# Fitting a nanobody to a Streptomyces protein, mutation by mutation

A lone phenylalanine offers its flat, oily ring in a binding site made of strands and loops. The site belongs to our target, a hydantoinase B/oxoprolinase domain-containing protein from Streptomyces, and the binder is a nanobody.

The target, possibly one domain of the protein: MRTPDRYRLTFTHEGSGIGATTDKVVVERTDTLGPGGNPVYCDPTGILRAEISPAGEVRMLASGGYQSPLPPSAEPLRQS

The starting nanobody: EVQLVESGGGLVQPGGSLTLSCAASGFTVISNIMAWYRQAPGKKRELVAGIIGRLGIEYADSVKGRFTISRDNAKNSVYLQMNSLRAEDTAVYYCAAVIDDEEIGRAILYWGQGTLVTVSS

Predicted complex (target, then binder):
């Protein structure tokens, strides 16, 4: 079974109706599993961490500073 | 072209304060993870503080309550306010940015040149 090495996470911030503001962060798979048994993905600094299921469901792993009203979406990136 | 230029390093006494600045060009600081790292002689470079676009801020445990990262989007700059400085904070401090490289499909960590902070009596 093959799981994506990388995802692009898209965080949507509530807008006033003219269009939502988004932030995008590329994360890479680590050797660690999260509480749900799925791989943990991190940005290069390790600050932003997420568990991502095979179905692309994202659980952000809190480290004390992250705040978002909506869970991000995850787009798998090509393997090389 | 991505550039990060740190400034503000110097010699300071224990208990003192110092503000580091990082001027960025070639990308927008609000859209990217920005971080401060430091490297003491003979040690690995370590994360000190990071700001995650509009999402949040993180600090290393060793600096919580003493250091504050901030951002000025109009000046495209990031700052590190360092208070209650200790001898163990002596290091070269680096500004870093996480930027997507679309050609290789990876986020790349870019570095500035570093600015030296010496905390000494």
């Amino acid at each position: 079974m093959r799981t994506p090495d990388r995802y692009r996470l898209t965080f949507t911030h509530e807008g006033s109706g003219i269009g939502a503001t988004t932030d995008k962060v590329v994360v890479e798979r680590t050797d660690t599993l999260g509480p749900g048994g799925n791989p943990v993905y991190c940005d290069p600094t390790g600050i932003l961490r997420a568990e991502i299921s095979p179905a692309g469901e994202v659980r952000m792993l809190a480290s004390g500073g992250y705040q978002s009203p909506l869970p991000p979406s995850a787009e798998p990136l090509r393997q090389s | 072209e991505v550039q990060l230029v740190e400034s503000g390093g110097g010699l300071v006494q224990p208990g003192g304060s110092l503000t580091l600045s990082c001027a960025a060009s070639g990308f927008t600081v609000i859209s990217n993870i920005m971080a401060w790292y430091r490297q003491a002689p003979g040690k690995k470079r370590e994360l000190v503080a990071g700001i995650i676009g509009r999402l949040g801020i993180e600090y290393a445990d060793s600096v919580k309550g003493r250091f504050t990262i901030s951002r000025d989007n109009a000046k495209n700059s990031v700052y590190l306010q360092m208070n209650s400085l200790r001898a163990e904070d002596t290091a070269v401090y680096y500004c870093a940015a996480v930027i997507d490289d679309e050609e290789i499909g990876r986020a790349i960590l870019y570095w500035g040149q570093g600015t030296l902070v010496t905390v000494s009596s």

All structures here are computed, and each change in binding reflects how a structure prediction model rates the interface, not a measurement. Numbering runs sequentially along each chain, without an antibody scheme. Mutations are always in the binder, mostly in its binding loops, CDR1 to CDR3. Each candidate is built on the running best and compared with it.

## Candidate 1

In CDR2, the mutations are leucine 55 to arginine and glycine 56 to aspartate. Leu55 rests against target Phe11 and Tyr66 and shares a backbone hydrogen bond with Gln67, while Gly56 grazes target Gly65.

The pair is predicted to be neutral, so the starting design remains the running best. Arg55 keeps only the Phe11 contact, but Asp56 takes over at Tyr66, so losses and gains may cancel.

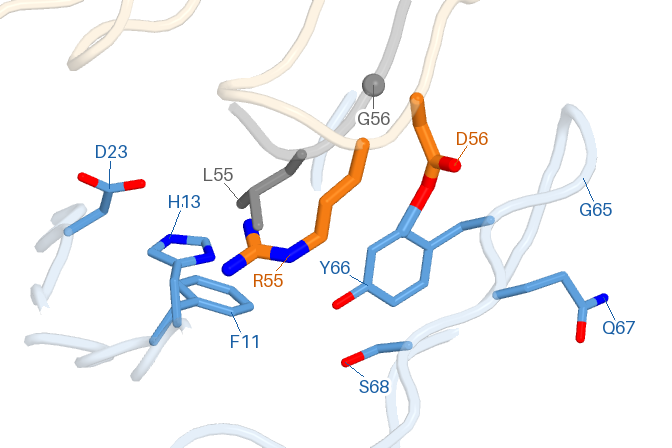
Leucine 55 to arginine and glycine 56 to aspartate, with old side chains gray, new ones orange, and target residues including Phe11 and Tyr66 blue. The close-ups each come from a single predicted structure, whose polar contacts are dashed; the discussion ignores those that don't recur across predictions.

## Candidate 2

This candidate changes glutamate 58 to histidine in CDR2 and glycine 105 to leucine in CDR3. Glu58 touches target Ile47 and Ser63 and hydrogen-bonds to the Gly65 backbone. The backbone of Gly105 bonds to target Arg6.

Predicted affinity is higher, and both mutations carry forward. His58 keeps the Ile47 contact and Leu105 the Arg6 bond. The benefit may be indirect, since binder Ile33 now reaches target Leu48 and binder Asp100 bonds to the backbone of target Val26.

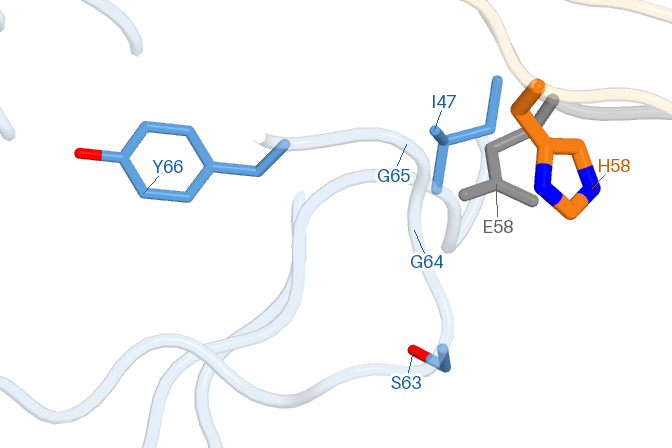
Glutamate 58 to histidine, beside target Ile47, Ser63 and Gly65.

## Candidate 3

Next come histidine 58 to serine and, in CDR3, arginine 106 to aspartate. His58 leans on target Ile47. Arg106 lies against target Arg6, despite their like charges, and forms a salt bridge with target Glu28.

Predicted affinity is far lower. Both new residues only skim the target, and binder Asp100 lets go of target Val26. Replacing Glu28's positive partner with another acid is a likely cause, though the two mutations are not separated.

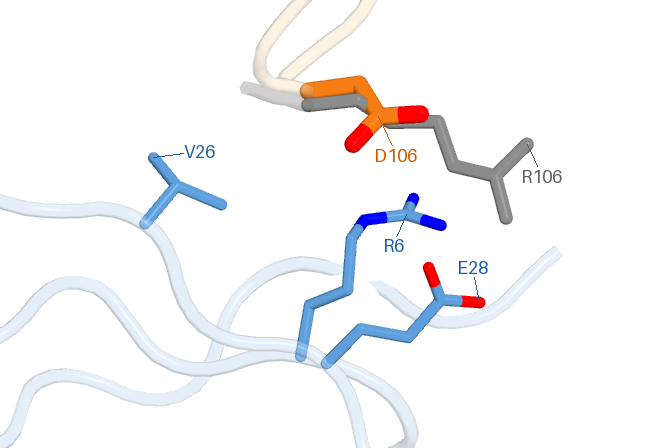
Arginine 106 to aspartate, near target Arg6, Val26 and Glu28.

## Candidate 4

Three mutations arrive together: glycine 53 to methionine in CDR2, plus aspartate 100 to proline and leucine 105 to glutamate in CDR3. Gly53 hardly reaches target Asp23. Asp100 contacts target Val25 and Val26, and the Leu105 backbone bonds to target Arg6.

The trio is predicted to be beneficial and joins the running best. Met53 fills space against target Phe11, Asp23 and Val25. Glu105 keeps the backbone bond and adds a salt bridge to target Arg8 and contact with Leu77. Pro100 has no lasting contact, so the new packing, the charge pairing or both probably outweigh that loss.

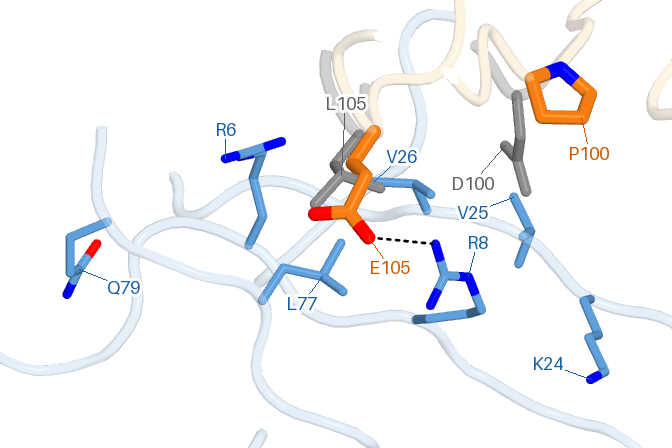
Leucine 105 to glutamate and aspartate 100 to proline, with target Arg6, Arg8, Val26 and Leu77.

## Candidate 5

Here the mutations are alanine 35 to lysine in CDR1 and leucine 109 to valine in CDR3. Both old residues brush target Thr45, and Leu109 also brushes Pro44.

This is predicted to be strongly deleterious. Lys35 hydrogen-bonds to Thr45 and touches target Ile47, and Val109 meets Pro44, but the binder's framework residue Leu47 loses its hold on target Ile47. A long, charged side chain may be disturbing a hydrophobic contact.

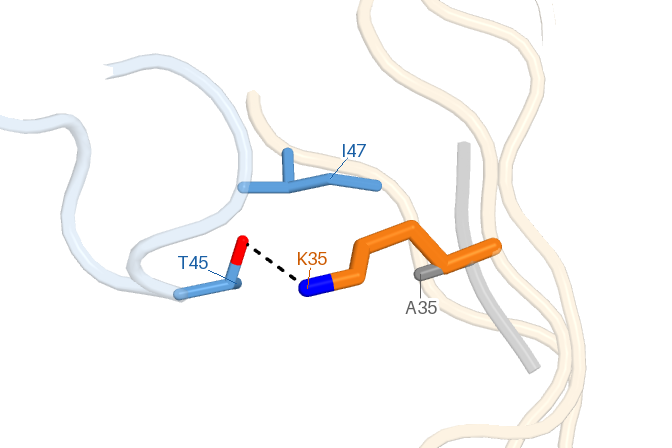
Alanine 35 to lysine, next to target Thr45 and Ile47.

## Candidate 6

This one changes methionine 53 to leucine and histidine 58 to lysine. Met53 sits against target Phe11, Asp23 and Val25. In the running best, His58 touches target Ile47 and bonds to the Ser63 backbone.

Predicted affinity is lower. Leu53 keeps the same neighbors, while Lys58 keeps Ile47 without the hydrogen bond. Branched leucine may fit less comfortably than flexible methionine, but the contacts do not settle the cause.

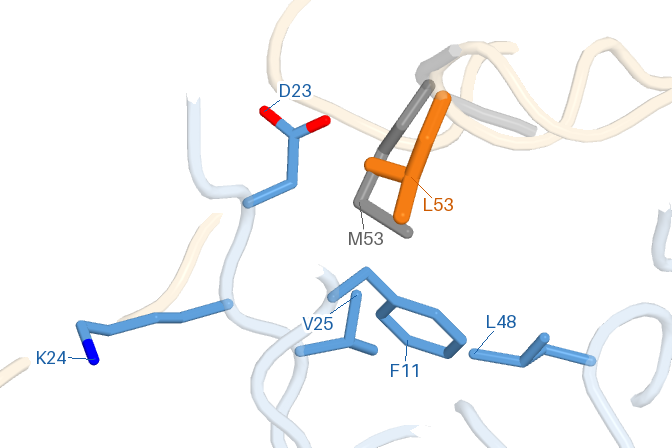
Methionine 53 to leucine, among target Phe11, Asp23 and Val25.

## Candidate 7

CDR2 takes arginine 54 to asparagine and glycine 56 to threonine. Arg54 lies against target His13 and forms a salt bridge with Asp23, whereas Gly56 just grazes target Tyr66.

The change is predicted to be deleterious. Thr56 gains a hydrogen bond to the backbone of target Gly64, but Asn54 scarcely reaches the target. Shorter and uncharged, it cannot supply the salt bridge, which plausibly explains the drop.

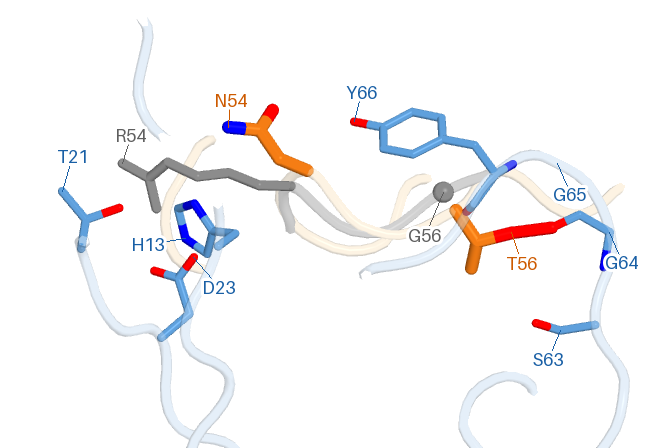
Glycine 56 to threonine and arginine 54 to asparagine, with target His13, Asp23 and Gly64.

## Candidate 8

The mutations are glycine 50 to phenylalanine, arginine 54 to threonine and leucine 55 to isoleucine, all in CDR2. Gly50 lightly touches target Ile47, Arg54 pairs with target Asp23, and Leu55 rests on target Phe11.

Predicted affinity ends up much lower. Phe50 presses on target Thr45, Ile47 and Leu48, while binder Ile33 loses target Asp43, Ile47 and Leu48. Ile55 also reaches Leu48, and Thr54 hydrogen-bonds to Asp23 without pairing charges. The displaced Ile33 and the missing salt bridge could both contribute.

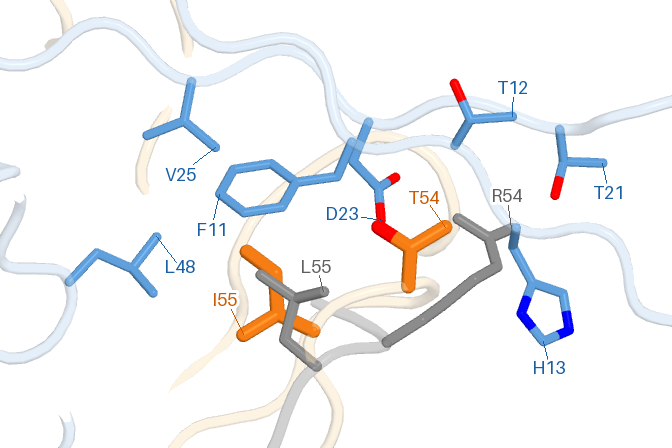
Leucine 55 to isoleucine and arginine 54 to threonine, near target Phe11, His13, Asp23 and Leu48.

## Candidate 9

Now glycine 50 to tryptophan is paired with histidine 58 to serine. Gly50 skims target Ile47, which His58 contacts while bonding to the backbone of target Ser63.

Predicted affinity is about the same, and the running best stands. Trp50 covers Ile47 and hydrogen-bonds to the backbone of target Gly64, which Ser58 also touches. The large ring may replace what the smaller serine gives up. Since Ser58 is tolerated here, suspicion in candidate 3 leans further toward Asp106.

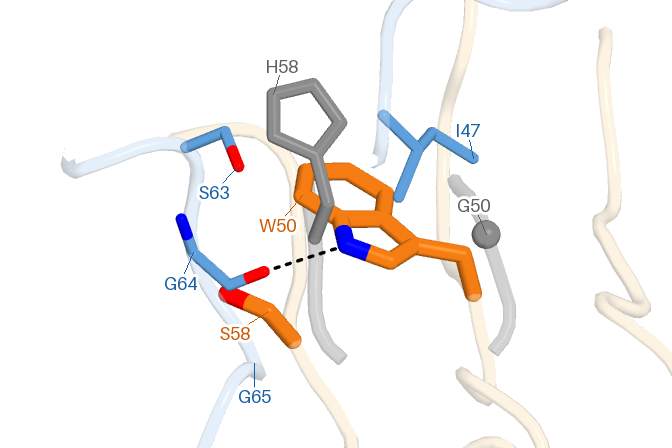
Histidine 58 to serine and glycine 50 to tryptophan, beside target Ile47 and Gly64.

## Candidate 10

This candidate combines isoleucine 33 to tyrosine in CDR1 with arginine 54 to leucine. Ile33 nestles against target Asp43, Ile47 and Leu48, and Arg54 engages target His13 and Asp23.

The combination is predicted to be severely deleterious. Tyr33 keeps Ile47 and bonds to target Thr45 but leaves Asp43 and Leu48. Leu54 keeps His13 and bonds to Asp23 only through its backbone. An oversized ring and a lost salt bridge are both plausible costs.

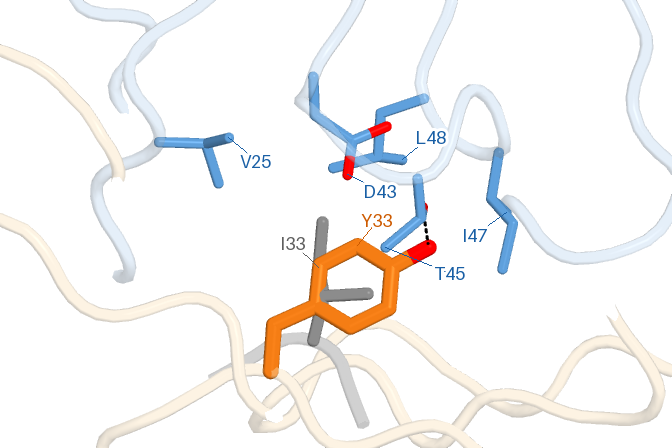
Isoleucine 33 to tyrosine, with target Asp43, Thr45, Ile47 and Leu48.

## Candidate 11

The mutations are isoleucine 30 to methionine in CDR1 and leucine 55 to tyrosine. Ile30 has only glancing contact with target Asp23, and Leu55 sits on target Phe11.

Together they are predicted to be neutral, and neither is kept. Met30 makes no stable contact. Tyr55 stays on Phe11 and hydrogen-bonds to Asp23, but binder Met53 loses its own Asp23 contact, suggesting an even trade.

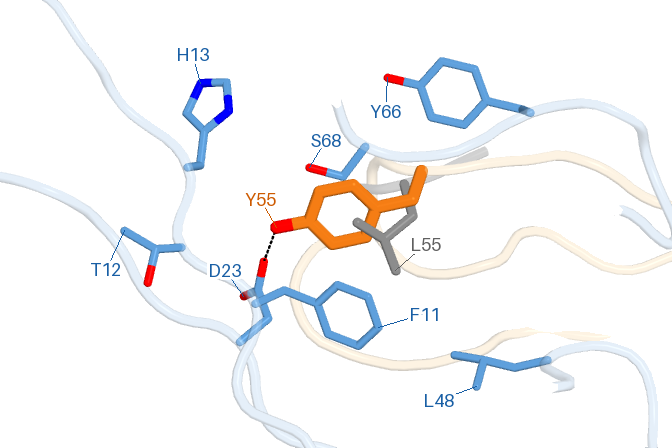
Leucine 55 to tyrosine, near target Phe11 and Asp23.

## Candidate 12

CDR2 receives leucine 55 to isoleucine, isoleucine 57 to lysine and histidine 58 to lysine. Leu55 touches target Phe11, Ile57 brushes the target loop from Gly64 to Tyr66, and His58 contacts target Ile47 and Ser63.

With predicted affinity essentially unchanged, the running best stays. Ile55 adds Tyr66, and positions 55 and 57 form backbone hydrogen bonds with target Gln67 and Gly65. Lys58 reproduces histidine's contacts. The extra bonds may merely replace ones these groups would make with water.

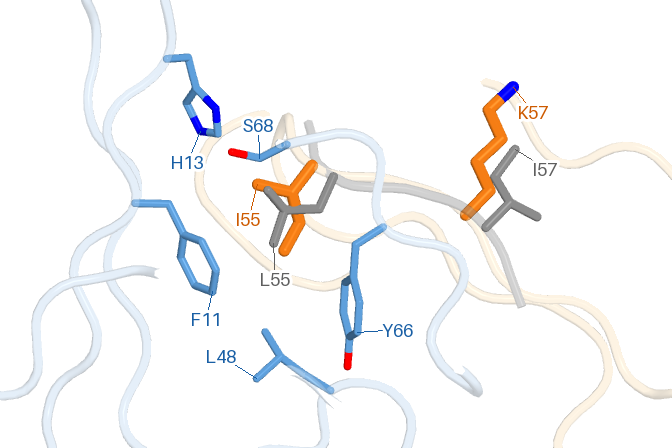
Leucine 55 to isoleucine and isoleucine 57 to lysine, with target Phe11 and Tyr66.

## Candidate 13

Glycine 50 to tryptophan returns, alongside valine 98 to phenylalanine in CDR3. Gly50 lies at the edge of target Ile47, and Val98 fits against target Pro44.

Predicted affinity is far lower. The model cannot place the nanobody reliably, leaving no contacts to interpret. Trp50 is tolerated in candidate 9, so crowding by Phe98 is a reasonable suspect, although that earlier tryptophan has a small serine at position 58 for company.

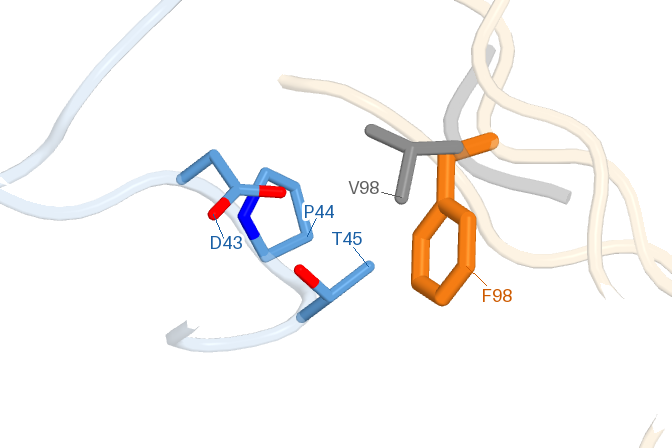
Valine 98 to phenylalanine, by target Asp43, Pro44 and Thr45.

## Candidate 14

This set is isoleucine 33 to valine, valine 98 to glutamine and glutamate 105 to leucine. Ile33 contacts target Asp43, Ile47 and Leu48, Val98 meets target Pro44, and Glu105 engages target Arg6, Arg8 and Leu77.

The set is predicted to be deleterious. Val33 touches only target Thr45, Gln98 stays on Pro44, and Leu105 keeps the Arg6 bond but exchanges Arg8 and Leu77 for target Gln79. Thinner packing at 33 and the broken salt bridge may share the blame.

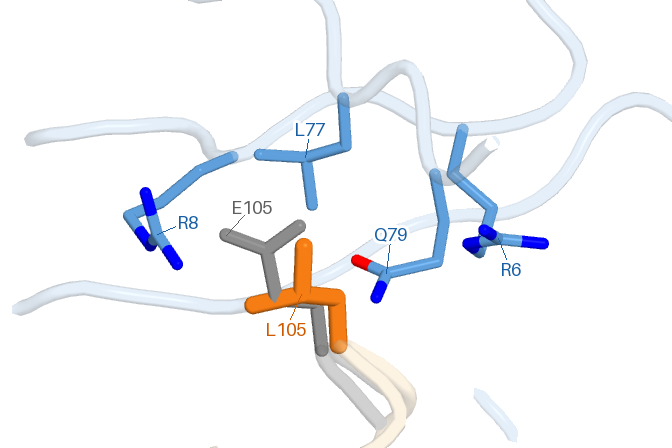
Glutamate 105 to leucine, with target Arg6, Arg8, Leu77 and Gln79.

## Candidate 15

Here arginine 54 to tyrosine and histidine 58 to tyrosine accompany glutamate 105 to leucine. Arg54 and Glu105 form salt bridges with target Asp23 and Arg8, respectively, and His58 contacts target Ile47 and Ser63.

The result is lower predicted affinity. Tyr54 retains only target His13, Tyr58 only Ile47, and Leu105 only the backbone bond to target Arg6. Both salt bridges disappear, and uncharged bulk apparently does not compensate.

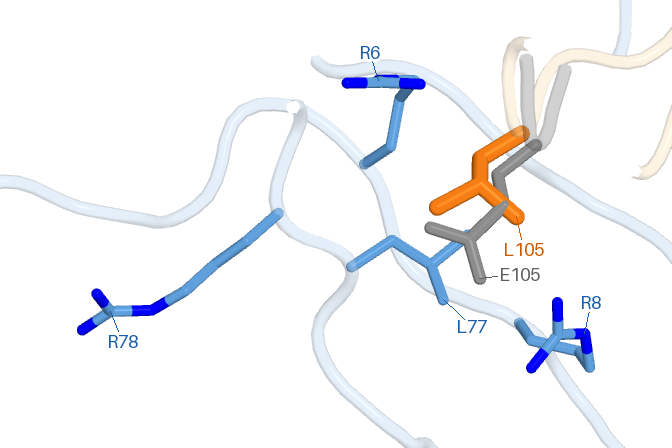
Glutamate 105 to leucine, beside target Arg6, Arg8 and Leu77.

## Candidate 16

The mutations are leucine 55 to tyrosine, glycine 56 to valine and, in CDR3, alanine 107 to tyrosine. Leu55 lies on target Phe11, Gly56 grazes target Tyr66, and Ala107 tucks against target Pro44.

These are predicted to be highly deleterious, and no trustworthy arrangement of the complex emerges. Tyr55 is tolerated in candidate 11, which points toward added bulk at 56 or 107, though there are no contacts to confirm it.

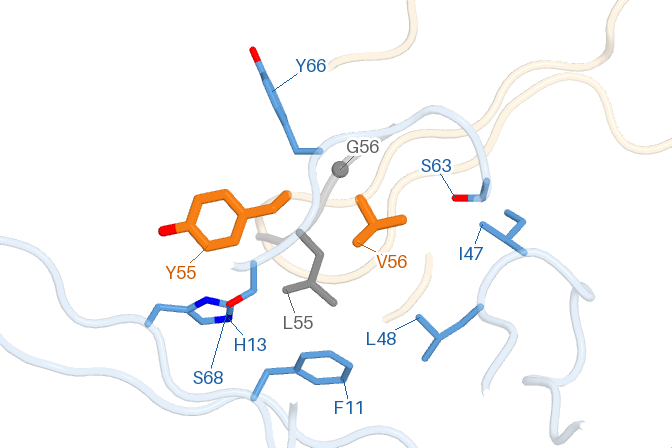
Leucine 55 to tyrosine and glycine 56 to valine, with target Phe11 and Tyr66.

## Candidate 17

This candidate changes leucine 55 to valine and, in CDR3, isoleucine 99 to valine. Leu55 touches target Phe11, while Ile99 has no persistent contact with the target.

Predicted affinity is higher, making this the running best. Val55 reaches both Phe11 and target Tyr66, and neighboring binder Arg54 adds a hydrogen bond from its backbone to target Asp23, although binder Ile33 loses target Ile47. The compact valine may help CDR2 settle. Val99 stays out of contact, but could contribute by shaping CDR3.

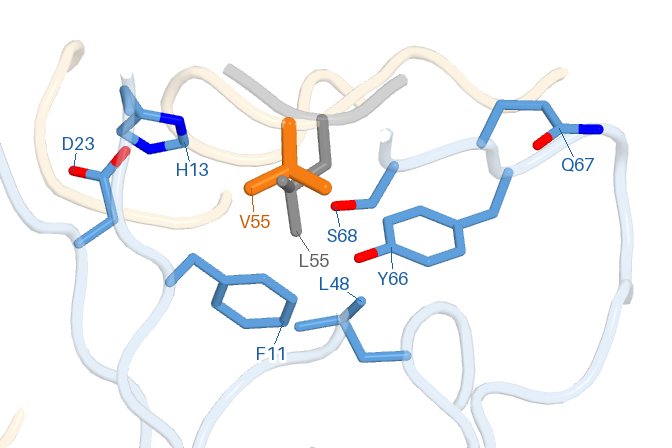
Leucine 55 to valine, among target Phe11, Asp23 and Tyr66.

## Candidate 18

In CDR1, the mutations are serine 31 to lysine and isoleucine 33 to tryptophan. Ser31 skims target Asp23 and Lys24, and Ile33 rests on target Asp43 and Leu48.

Predicted affinity is much lower, and the model finds no dependable binding position. Tryptophan may be too large for isoleucine's space, and Lys31 might repel Lys24, but both ideas are conjecture.

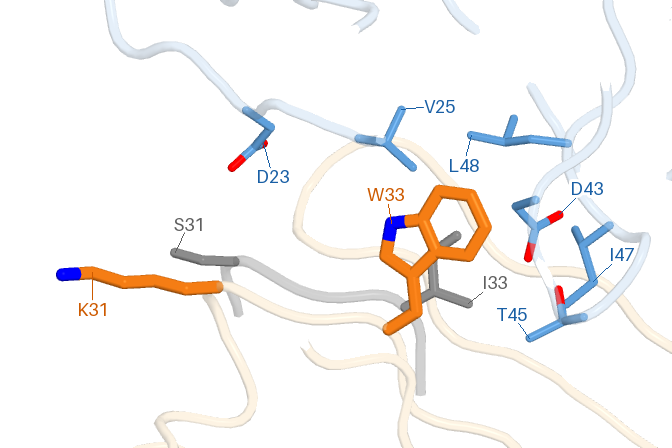
Isoleucine 33 to tryptophan and serine 31 to lysine, with target Asp23, Asp43 and Leu48.

## Candidate 19

This pair is isoleucine 30 to serine and isoleucine 33 to methionine. Ile30 brushes target Asp23, while Ile33 contacts target Asp43 and Leu48.

The pair is predicted to be deleterious. Ser30 remains marginal, Met33 keeps both neighbors and adds target Ile47, and binder Arg54 loses contact with target Thr21. These shifts explain little, though isoleucine's stiffer, branched shape may suit position 33 better.

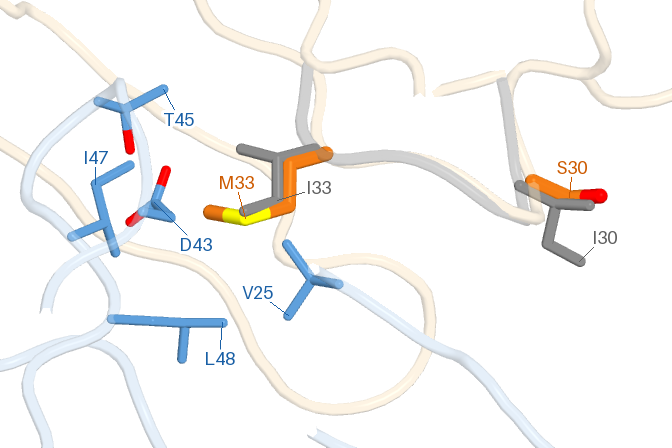
Isoleucine 33 to methionine and isoleucine 30 to serine, near target Asp43, Ile47 and Leu48.

## What this target wants

The overall best is candidate 17, with far higher predicted affinity than the start and a confidently modelled interface. It carries Met53, Val55, His58, Val99, Pro100 and Glu105.

Its sequence: EVQLVESGGGLVQPGGSLTLSCAASGFTVISNIMAWYRQAPGKKRELVAGIIMRVGIHYADSVKGRFTISRDNAKNSVYLQMNSLRAEDTAVYYCAAVVPDEEIERAILYWGQGTLVTVSS

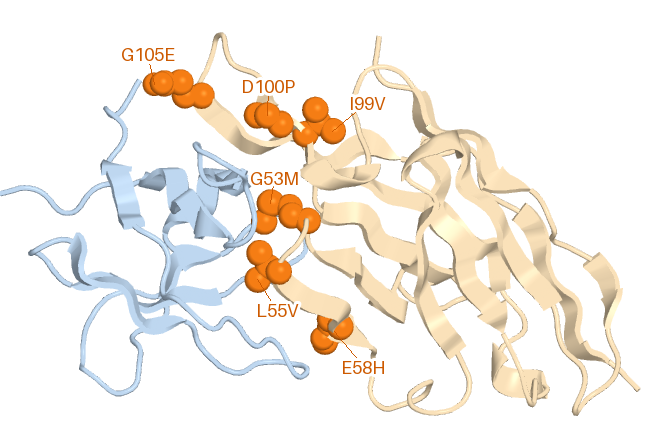
The whole final complex, with the target pale blue, the binder pale orange, and side chains that differ from the start as orange spheres.

The predictions favor matched charges: binder Arg54 with target Asp23, binder Glu105 with target Arg8, and binder Arg106 with target Glu28. Every candidate that removes one of these pairs has lower predicted affinity, although each carries other mutations too.

They also favor moderately sized hydrophobic side chains. On the binder, that means methionine at 53 and valine at 55 around target Phe11, isoleucine at 33 against target Asp43 and Leu48, and Leu47 and Ile52 over target Ile47. Small binder residues, Val98 and Ala107, suit target Pro44. Binder positions 55 and 58 are more forgiving, accepting several side chains in the combinations tried.

The predictions argue against combinations that replace binder Ile33, put lysine at 35, or place aromatic rings at 98 or 107. Extra hydrogen bonds alone are no promise of higher predicted affinity: the favored design keeps its charges paired and its hydrophobic side chains sized to the space available.